Side-chain swaps in a minibinder designed against the head closure knob

The starting design is a helical minibinder of 89 residues, modelled around a helix near the N-terminus of its target, the head closure knob.

Target sequence: MDMVRMAIEAMYEDTCTIVEHRKTKEKGVVTYTDTVVLENQPCRLSFETITQAEKTDAASPVAQAVKLFVAPEVEIKSGSKIIVTHCGNSTEYTRSGVPGMHPTHQEIMLDLFKEWA

Starting binder sequence: SLSPEGREEAAEQARINRKKALLEELRKRGFLTLVEPVLAIEDPAEKQRAFKETMIAFFAANGIDVSVLSSLDEFVARILEHVEEAARQ

The predicted pose of the binder on its target:
Amino acid sequence: MDMVRMAIEAMYEDTCTIVEHRKTKEKGVVTYTDTVVLENQPCRLSFETITQAEKTDAASPVAQAVKLFVAPEVEIKSGSKIIVTHCGNSTEYTRSGVPGMHPTHQEIMLDLFKEWA
Amino acid sequence: SLSPEGREEAAEQARINRKKALLEELRKRGFLTLVEPVLAIEDPAEKQRAFKETMIAFFAANGIDVSVLSSLDEFVARILEHVEEAARQ
């Protein structure tokens, strides 16, 4: 197992930073804070081709899915902002769906981050 | 507190260290010797197919079933790249 995990982690060319938008309520006042819960975590950003049943109307955005590979111990809650630095560029994502968990890694589908939920 | 340049250097060094650790482990287990004839293959598609089959057999002999990985072909290609890079240096 450690050799497979070593091989997968050798593919981690990117880094990510995880931010949570935490709601607190004190004396009836709601306060939101952005908390960095993880910084500079090694990861791999992957762009996978999505094959549609028929190529009918969409020309470009349904051609690729964005997937994040990261260590299985990393917890990324639904609604978190995931800032990935890839090839010197940083892009903000959010988690789509439930992570695919494996003993050696997890695979997380990503959507572009637009606003806090 | 690291500068942007310092963070980039630390990330690059960490990437290098992970690749070195993998290559040393593969060397210790005899994988690099095993794939030597495969690295001599000139056709890139044939080389990758042969490397994949050798890699699957090697991991299976070490009790690890990599055929279940959802990205097996990408995994194979990246390991082959690391091995070839090391052979050039």
């Amino acid at each position: 197992m450690d050799m497979v995990r070593m091989a997968i982690e050798a593919m981690y060319e990117d880094t990510c930073t995880i931010v949570e938008h935490r709601k607190t309520k004190e004396k009836g006042v709601v306060t939101y804070t952005d908390t960095v819960v993880l910084e500079n975590q090694p990861c791999r950003l992957s762009f996978e081709t999505i094959t549609q049943a028929e190529k009918t109307d969409a020309a470009s955005p349904v051609a690729q899915a964005v997937k994040l590979f990261v260590a299985p111990e990393v917890e990324i809650k639904s609604g978190s902002k995931i800032i990935v630095t890839h090839c010197g560029n940083s892009t903000e994502y959010t988690r789509s769906g439930v992570p695919g968990m494996h003993p050696t890694h997890q695979e997380i589908m990503l959507d572009l981050f637009k606003e806090w939920a | 507190s690291l500068s942007p340049e310092g963070r980039e250097e630390a990330a690059e060094q960490a990437r290098i260290n992970r690749k070195k650790a993998l290559l040393e482990e593969l060397r210790k287990r005899g994988f690099l010797t095993l794939v030597e004839p495969v690295l001599a293959i000139e056709d890139p598609a044939e080389k990758q197919r042969a490397f994949k089959e050798t890699m699957i057999a090697f991991f299976a002999a070490n009790g690890i079933d990599v055929s279940v990985l959802s990205s097996l072909d990408e995994f194979v290609a990246r390991i082959l790249e690391h091995v070839e890079e090391a052979a050039r240096q």

The binder's Phe58, Phe59 and Ile64 gather around target Met3 and Val4, while its Leu22 and Phe75 cover the nonpolar surface from target Met6 to Met11. Further along, binder Arg15, Lys19 and Arg78 form salt bridges with target Glu13. All structures and binding effects described here are model predictions, and experiments might show something different.

Each trial makes a swap in the baseline, the best binder design up to that point.

Carrying Phe59Lys in helix 3, the binder is predicted to be severely impaired in binding, and the baseline stands. Phe59 rests against target Met3 and Val4, whereas the lysine variant cannot be placed reliably on the target. Its contacts are therefore unknown, but exchanging an aromatic ring for a charged group in a nonpolar patch is a likely cause.

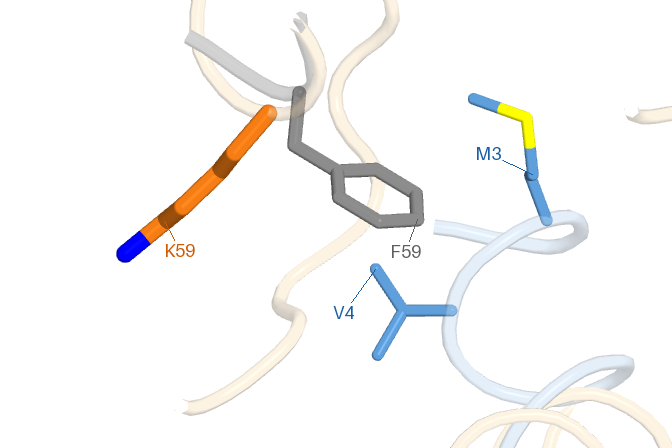
Phe59Lys laid onto the earlier pose, with the old side chain gray, the new one orange, and target Met3 and Val4 blue. Dashes in these pictures mark polar contacts in a single prediction; the discussion ignores those that don't recur across predictions.

For the loop swap Val66Thr, the computed outcome is positive for binding, and the variant becomes the baseline. Valine only grazes target Val4, and threonine has no persistent target contact. The contacts do not explain the gain, though a polar side chain of similar size may suit this loop better.

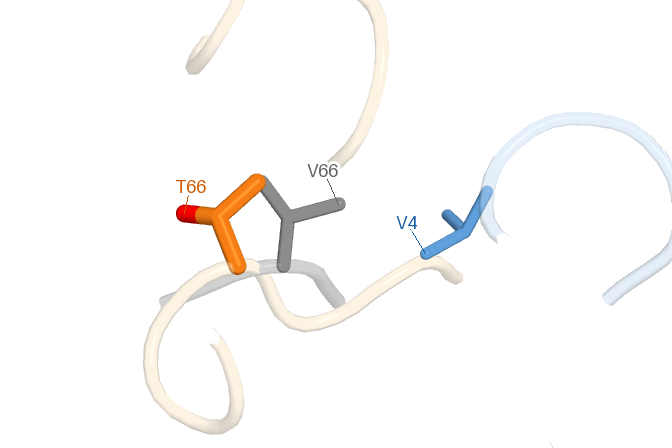
Val66Thr, shown with target Val4.

The binder bearing Leu26Tyr in helix 1 is predicted to engage the target less tightly than the baseline does, so leucine stays. Tyrosine lies against target Met3, which leucine scarcely reaches, and binder Arg7 and Ile79 gain contacts with target Glu39 and Met11, respectively. However, binder Phe59 loses Met3, suggesting that the added ring displaces a more useful partner.

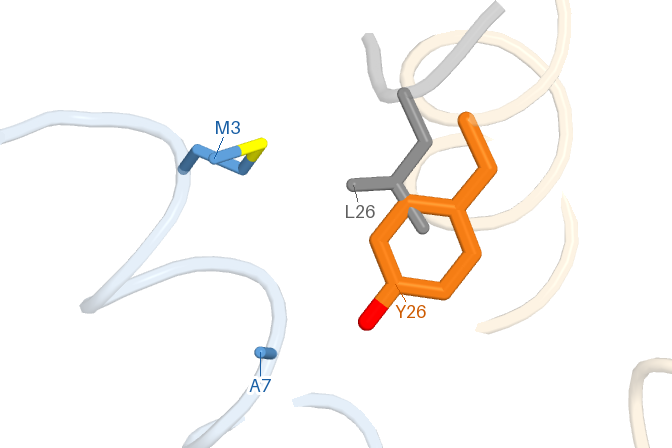
Leu26Tyr, shown with target Met3 and Ala7.

Against the baseline, the Glu5Ala variant wins on predicted affinity and is carried forward with Thr66. Neither residue, early in helix 1, keeps a steady hold on the target, so the effect appears indirect. Alanine may stabilize the helix, or removing a negative charge may help against a target that is acidic overall.

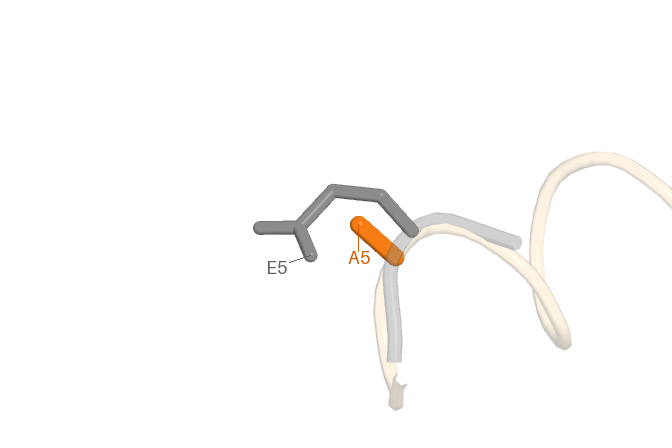
Glu5Ala, with no target residue near enough to draw.

With Glu25Leu in helix 1, modelled binding is greatly impaired relative to the baseline, and the swap is dropped. Both side chains lie against target Met3 and Met6, and elsewhere binder Arg78 is no longer close to the like charge of target Arg44. Neither observation accounts for the loss. Nonpolar neighbors alone are evidently a poor reason to expect a gain from leucine.

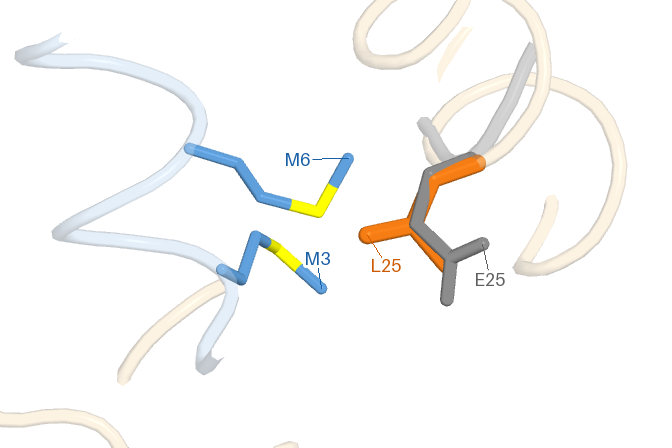
Glu25Leu, shown with target Met3 and Met6.

The computed effect of Phe58Arg in helix 3 is strongly negative for binding, leaving the baseline in place. Phenylalanine contacts target Met3, whereas arginine meets Val4 in a shifted pose. Binder Phe59 also loses Met3, and helix 1 rearranges its contacts, with Leu22 trading target Ala7 for Glu9. The ring probably helps enclose the methionine and keep the binder in register.

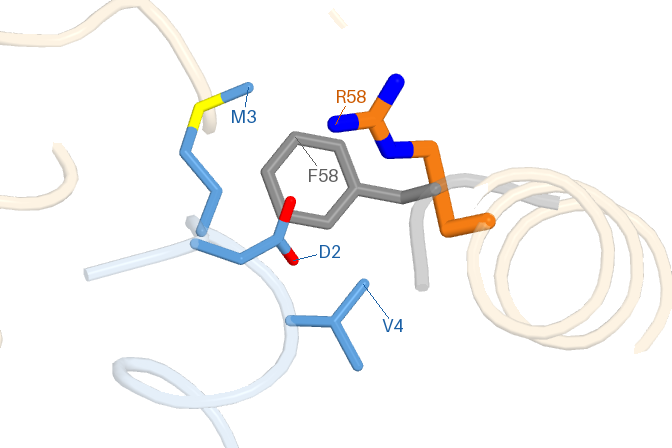
Phe58Arg with target Asp2, Met3 and Val4, the old binder laid onto the new pose.

The binder bearing Glu25Arg is expected to hold the target far less tightly than the baseline does, and is set aside. Arginine preserves the contacts with target Met3 and Met6 and even adds a salt bridge to Asp2. Since leucine also fares badly here, glutamate may contribute something these contacts miss, such as charge balance with nearby binder Arg29.

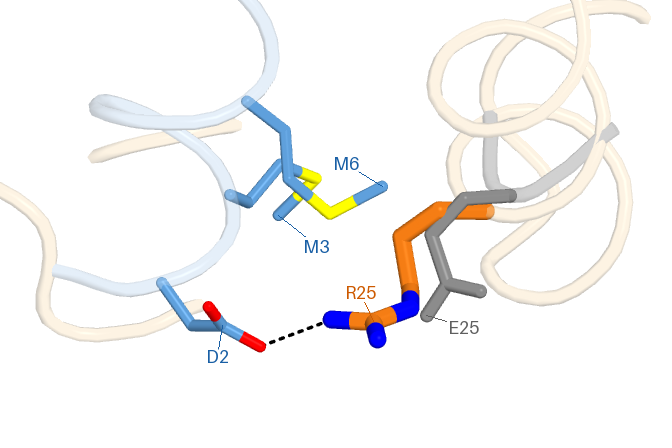
Glu25Arg, shown with target Asp2, Met3 and Met6.

Compared with the baseline, the Arg78Gly variant loses on predicted affinity and is not kept. In helix 5, arginine leans on target Met11, although it also lies near the positive charge of target Arg44. Glycine removes that repulsion but hardly reaches Met11. The lost packing, perhaps together with glycine's tendency to loosen helices, seems to outweigh any relief.

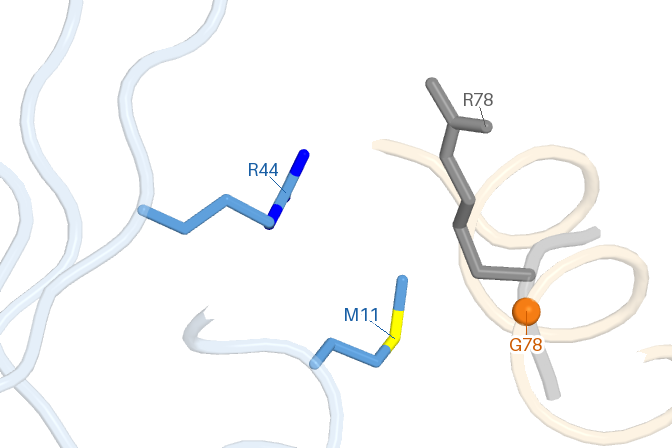
Arg78Gly, shown with target Met11 and Arg44.

Carrying Lys19Ile in helix 1, the binder is impaired in predicted binding, so the baseline keeps lysine. Lysine touches target Ala10 and forms a salt bridge with Glu13, while isoleucine merely brushes Ala10. The pose shifts, separating binder Phe59 from target Met3 and Val4 and bringing binder Glu74 near the like-charged Glu13. The salt bridge plausibly helps position the whole interface.

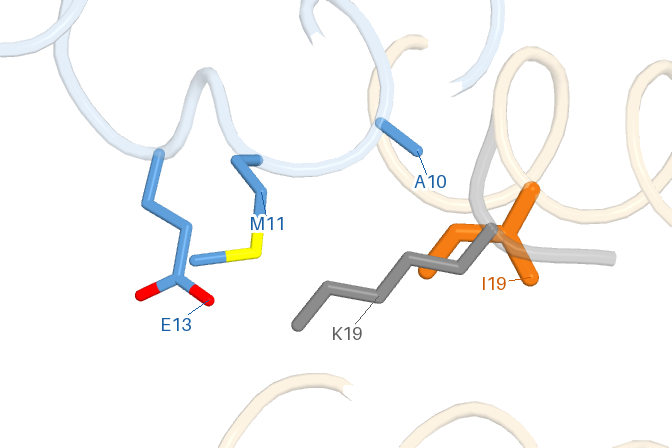
Lys19Ile, shown with target Ala10, Met11 and Glu13.

Computed against the baseline, Arg78Asn is negative for binding and is discarded. Asparagine makes only glancing contact with target Ala10, Met11 and Glu13, and a salt bridge gained between binder Arg15 and Glu13 does not make up the difference. Together with the glycine result, this suggests that position 78 needs enough length to cover Met11.

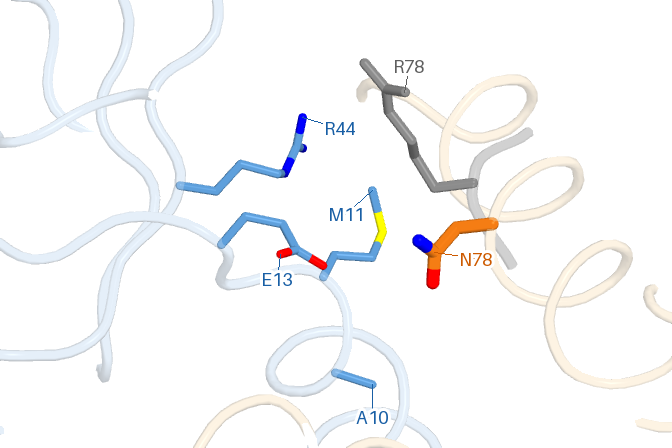
Arg78Asn, shown with target Ala10, Met11, Glu13 and Arg44.

The binder bearing the loop swap Ile64Ala is predicted to engage the target more tightly, and Ala64 joins Ala5 and Thr66 in the baseline. Isoleucine presses against target Met3 and Val4, whereas alanine just skims Asp2 and Val4. In exchange, binder Phe59, Asn62 and Glu74 gain contacts with target Ala7, Met3 and Arg44, respectively. Less bulk in the loop may let the surrounding helices seat better.

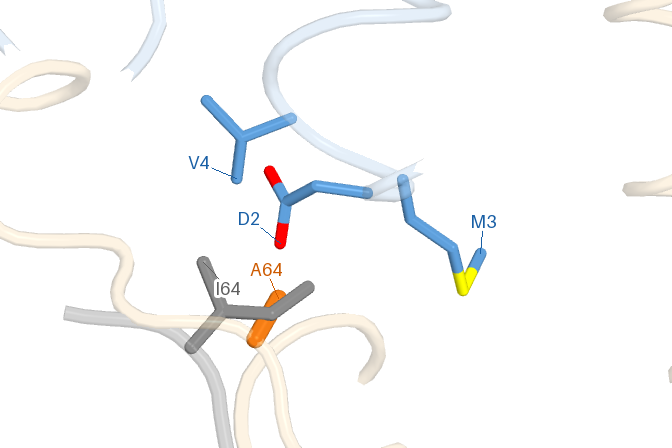
Ile64Ala, shown with target Asp2, Met3 and Val4.

Against this baseline, the Thr66Leu variant loses heavily on modelled affinity, and threonine is retained. Leucine turns a faint contact with target Val4 into a full one, but binder Leu69 moves from Val4 to target Ile8. Binder Leu72 loses Ile8, and binder Val68 loses target His105. The larger side chain seems to win its contact at the expense of the segment that follows.

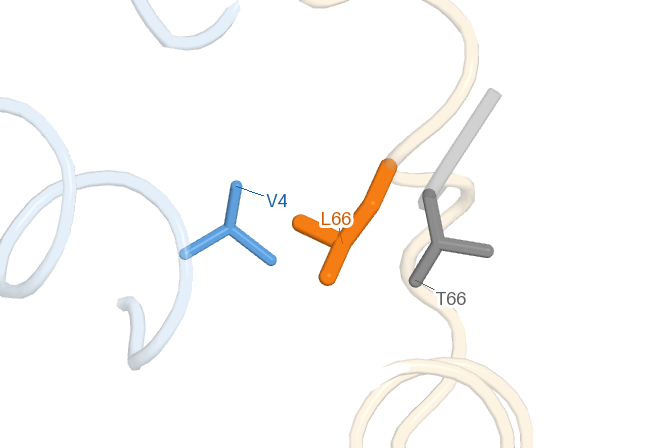
Thr66Leu with target Val4, the old binder laid onto the new pose.

Carrying Ala21Val in helix 1, the binder is essentially unchanged in predicted binding, and the baseline stays. Alanine and valine both sit at the fringe of target Met6, so the extra bulk probably has little to act on. A salt bridge appears between binder Arg7 and target Glu39 without evident benefit.

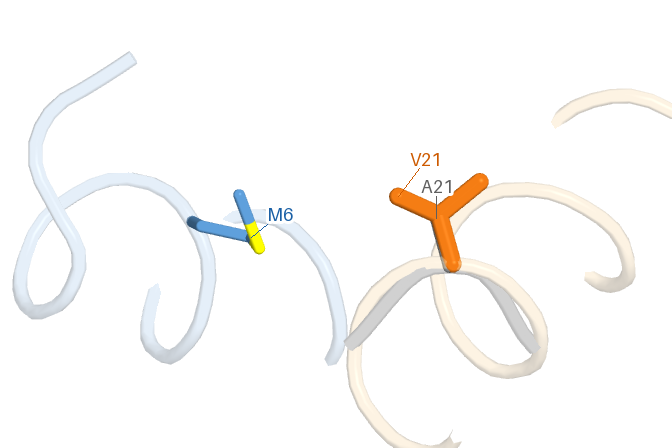
Ala21Val, shown with target Met6.

For Phe59Gln, the computed outcome is sharply negative for binding, and the swap is rejected. In the baseline, Phe59 spans target Met3, Val4 and Ala7. Glutamine keeps only Val4 of these and adds a hydrogen bond to Asp2, while binder Asn62 and Ile79 lose target Met3 and Met11, respectively. As with lysine, a polar side chain appears unable to replace the ring's broad nonpolar surface.

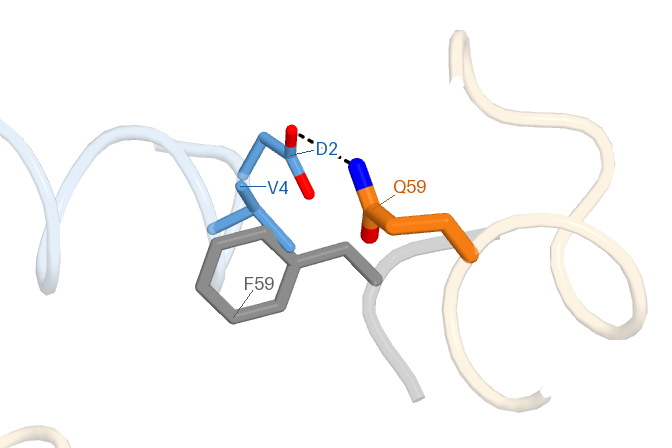
Phe59Gln with target Asp2 and Val4, the old binder laid onto the new pose.

The binder bearing Leu22Tyr in helix 1 is modelled to bind far less tightly than the baseline does, and is not adopted. Tyrosine meets the same target residues as leucine, namely Met6, Ala7 and Ala10. Binder Arg7 gains target Glu39, but binder Ile79 and Val68 lose target Ala7 and His105, respectively. The ring may be too large for a close fit over the small alanines.

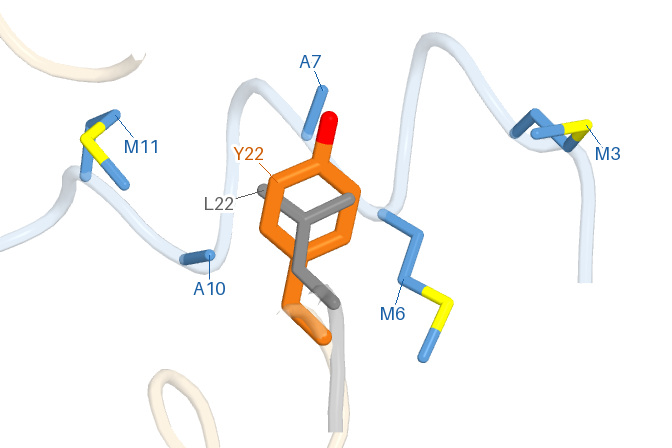
Leu22Tyr, shown with target Met3, Met6, Ala7, Ala10 and Met11.

Set against the baseline, the Leu26Thr variant loses by a wide margin on predicted affinity and goes no further. Leucine's light touch on target Met3 disappears, as do the contacts of binder Arg29, Val68 and Glu74 with target Met3, His105 and Arg44, respectively. With both a larger and a smaller replacement disfavored, Leu26 probably supports the interface by fitting precisely among its neighbors.

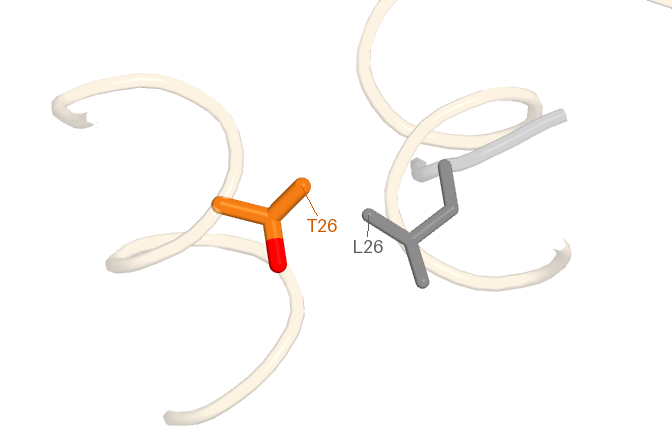
Leu26Thr, the old binder laid onto the new pose, with no target residue near enough to draw.

With Ala21Ser, predicted binding is about the same as in the baseline, which keeps alanine. Serine likewise only grazes target Met6. Binder Arg7 gains a salt bridge to target Glu39, while binder Glu74 loses its packing against target Arg44. Taken with the valine result, this suggests a peripheral position that accepts small side chains of either polarity.

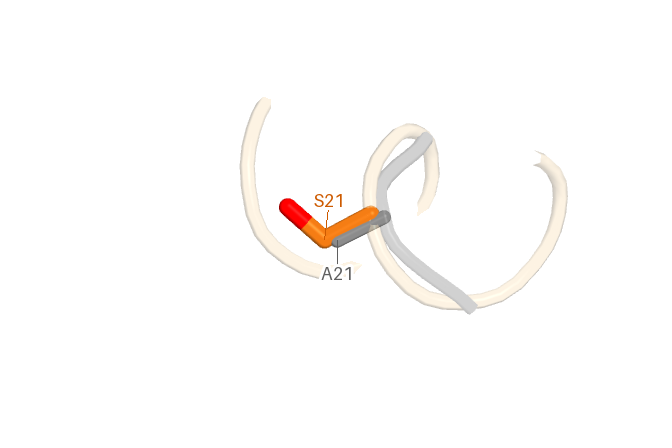
Ala21Ser, with no target residue near enough to draw.

Computed against the baseline, Arg78Lys is roughly flat for binding, and arginine remains. Lysine maintains the contact with target Met11 and avoids the close approach to target Arg44. Because lysine is tolerated where glycine and asparagine are not, a long, positively charged side chain appears sufficient, probably through its aliphatic stem lying along the methionine.

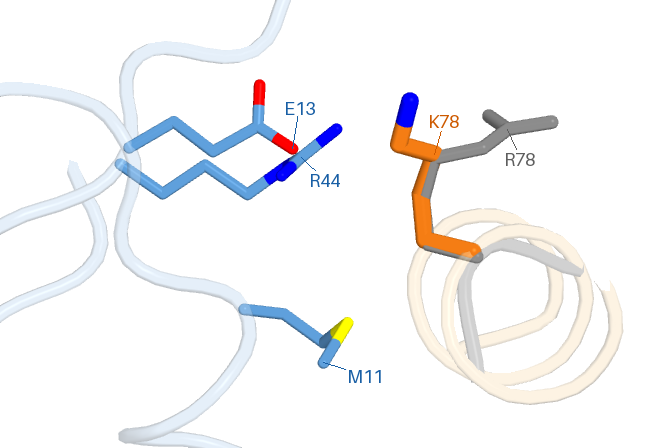
Arg78Lys, shown with target Met11, Glu13 and Arg44.

The best design overall is Glu5Ala/Ile64Ala/Val66Thr, which is predicted to bind far better than the starting design and has a confidently modelled interface.

Final binder sequence: SLSPAGREEAAEQARINRKKALLEELRKRGFLTLVEPVLAIEDPAEKQRAFKETMIAFFAANGADTSVLSSLDEFVARILEHVEEAARQ

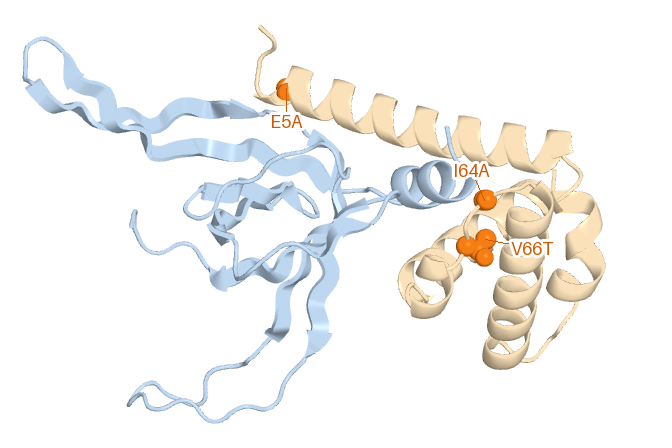
The final complex, with the target pale blue, the binder pale orange and the side chains that differ from the start as orange spheres.

The predictions favor a binder that encloses the target's N-terminal helix in closely fitted nonpolar side chains. Binder Phe58 and Phe59 cover target Met3, with Phe59 extending to Val4 and Ala7, and leucine is preferred at binder positions 22 and 26. Among charged binder residues, they favor Lys19 opposite target Glu13, glutamate at 25, and a long arginine or lysine at 78 beside target Met11.

Other contacts in the final model are untested by swaps. Binder Arg18 hydrogen-bonds to the backbone of target Glu9 and Tyr12, and binder Glu74 pairs with target Arg44. Binder Leu72, Phe75 and Ile79 together cover a nonpolar surface that includes target Ile8, Met11 and Phe69.

The predicted gains come from small residues with little direct contact: alanine at binder positions 5 and 64, and threonine at 66. The models disfavor polar replacements for Phe58 and Phe59, added bulk at 22, 26 or 66, threonine at 26, and short side chains at 78. They also argue against judging a swap by the contact it adds, since that contact can come at the cost of others nearby.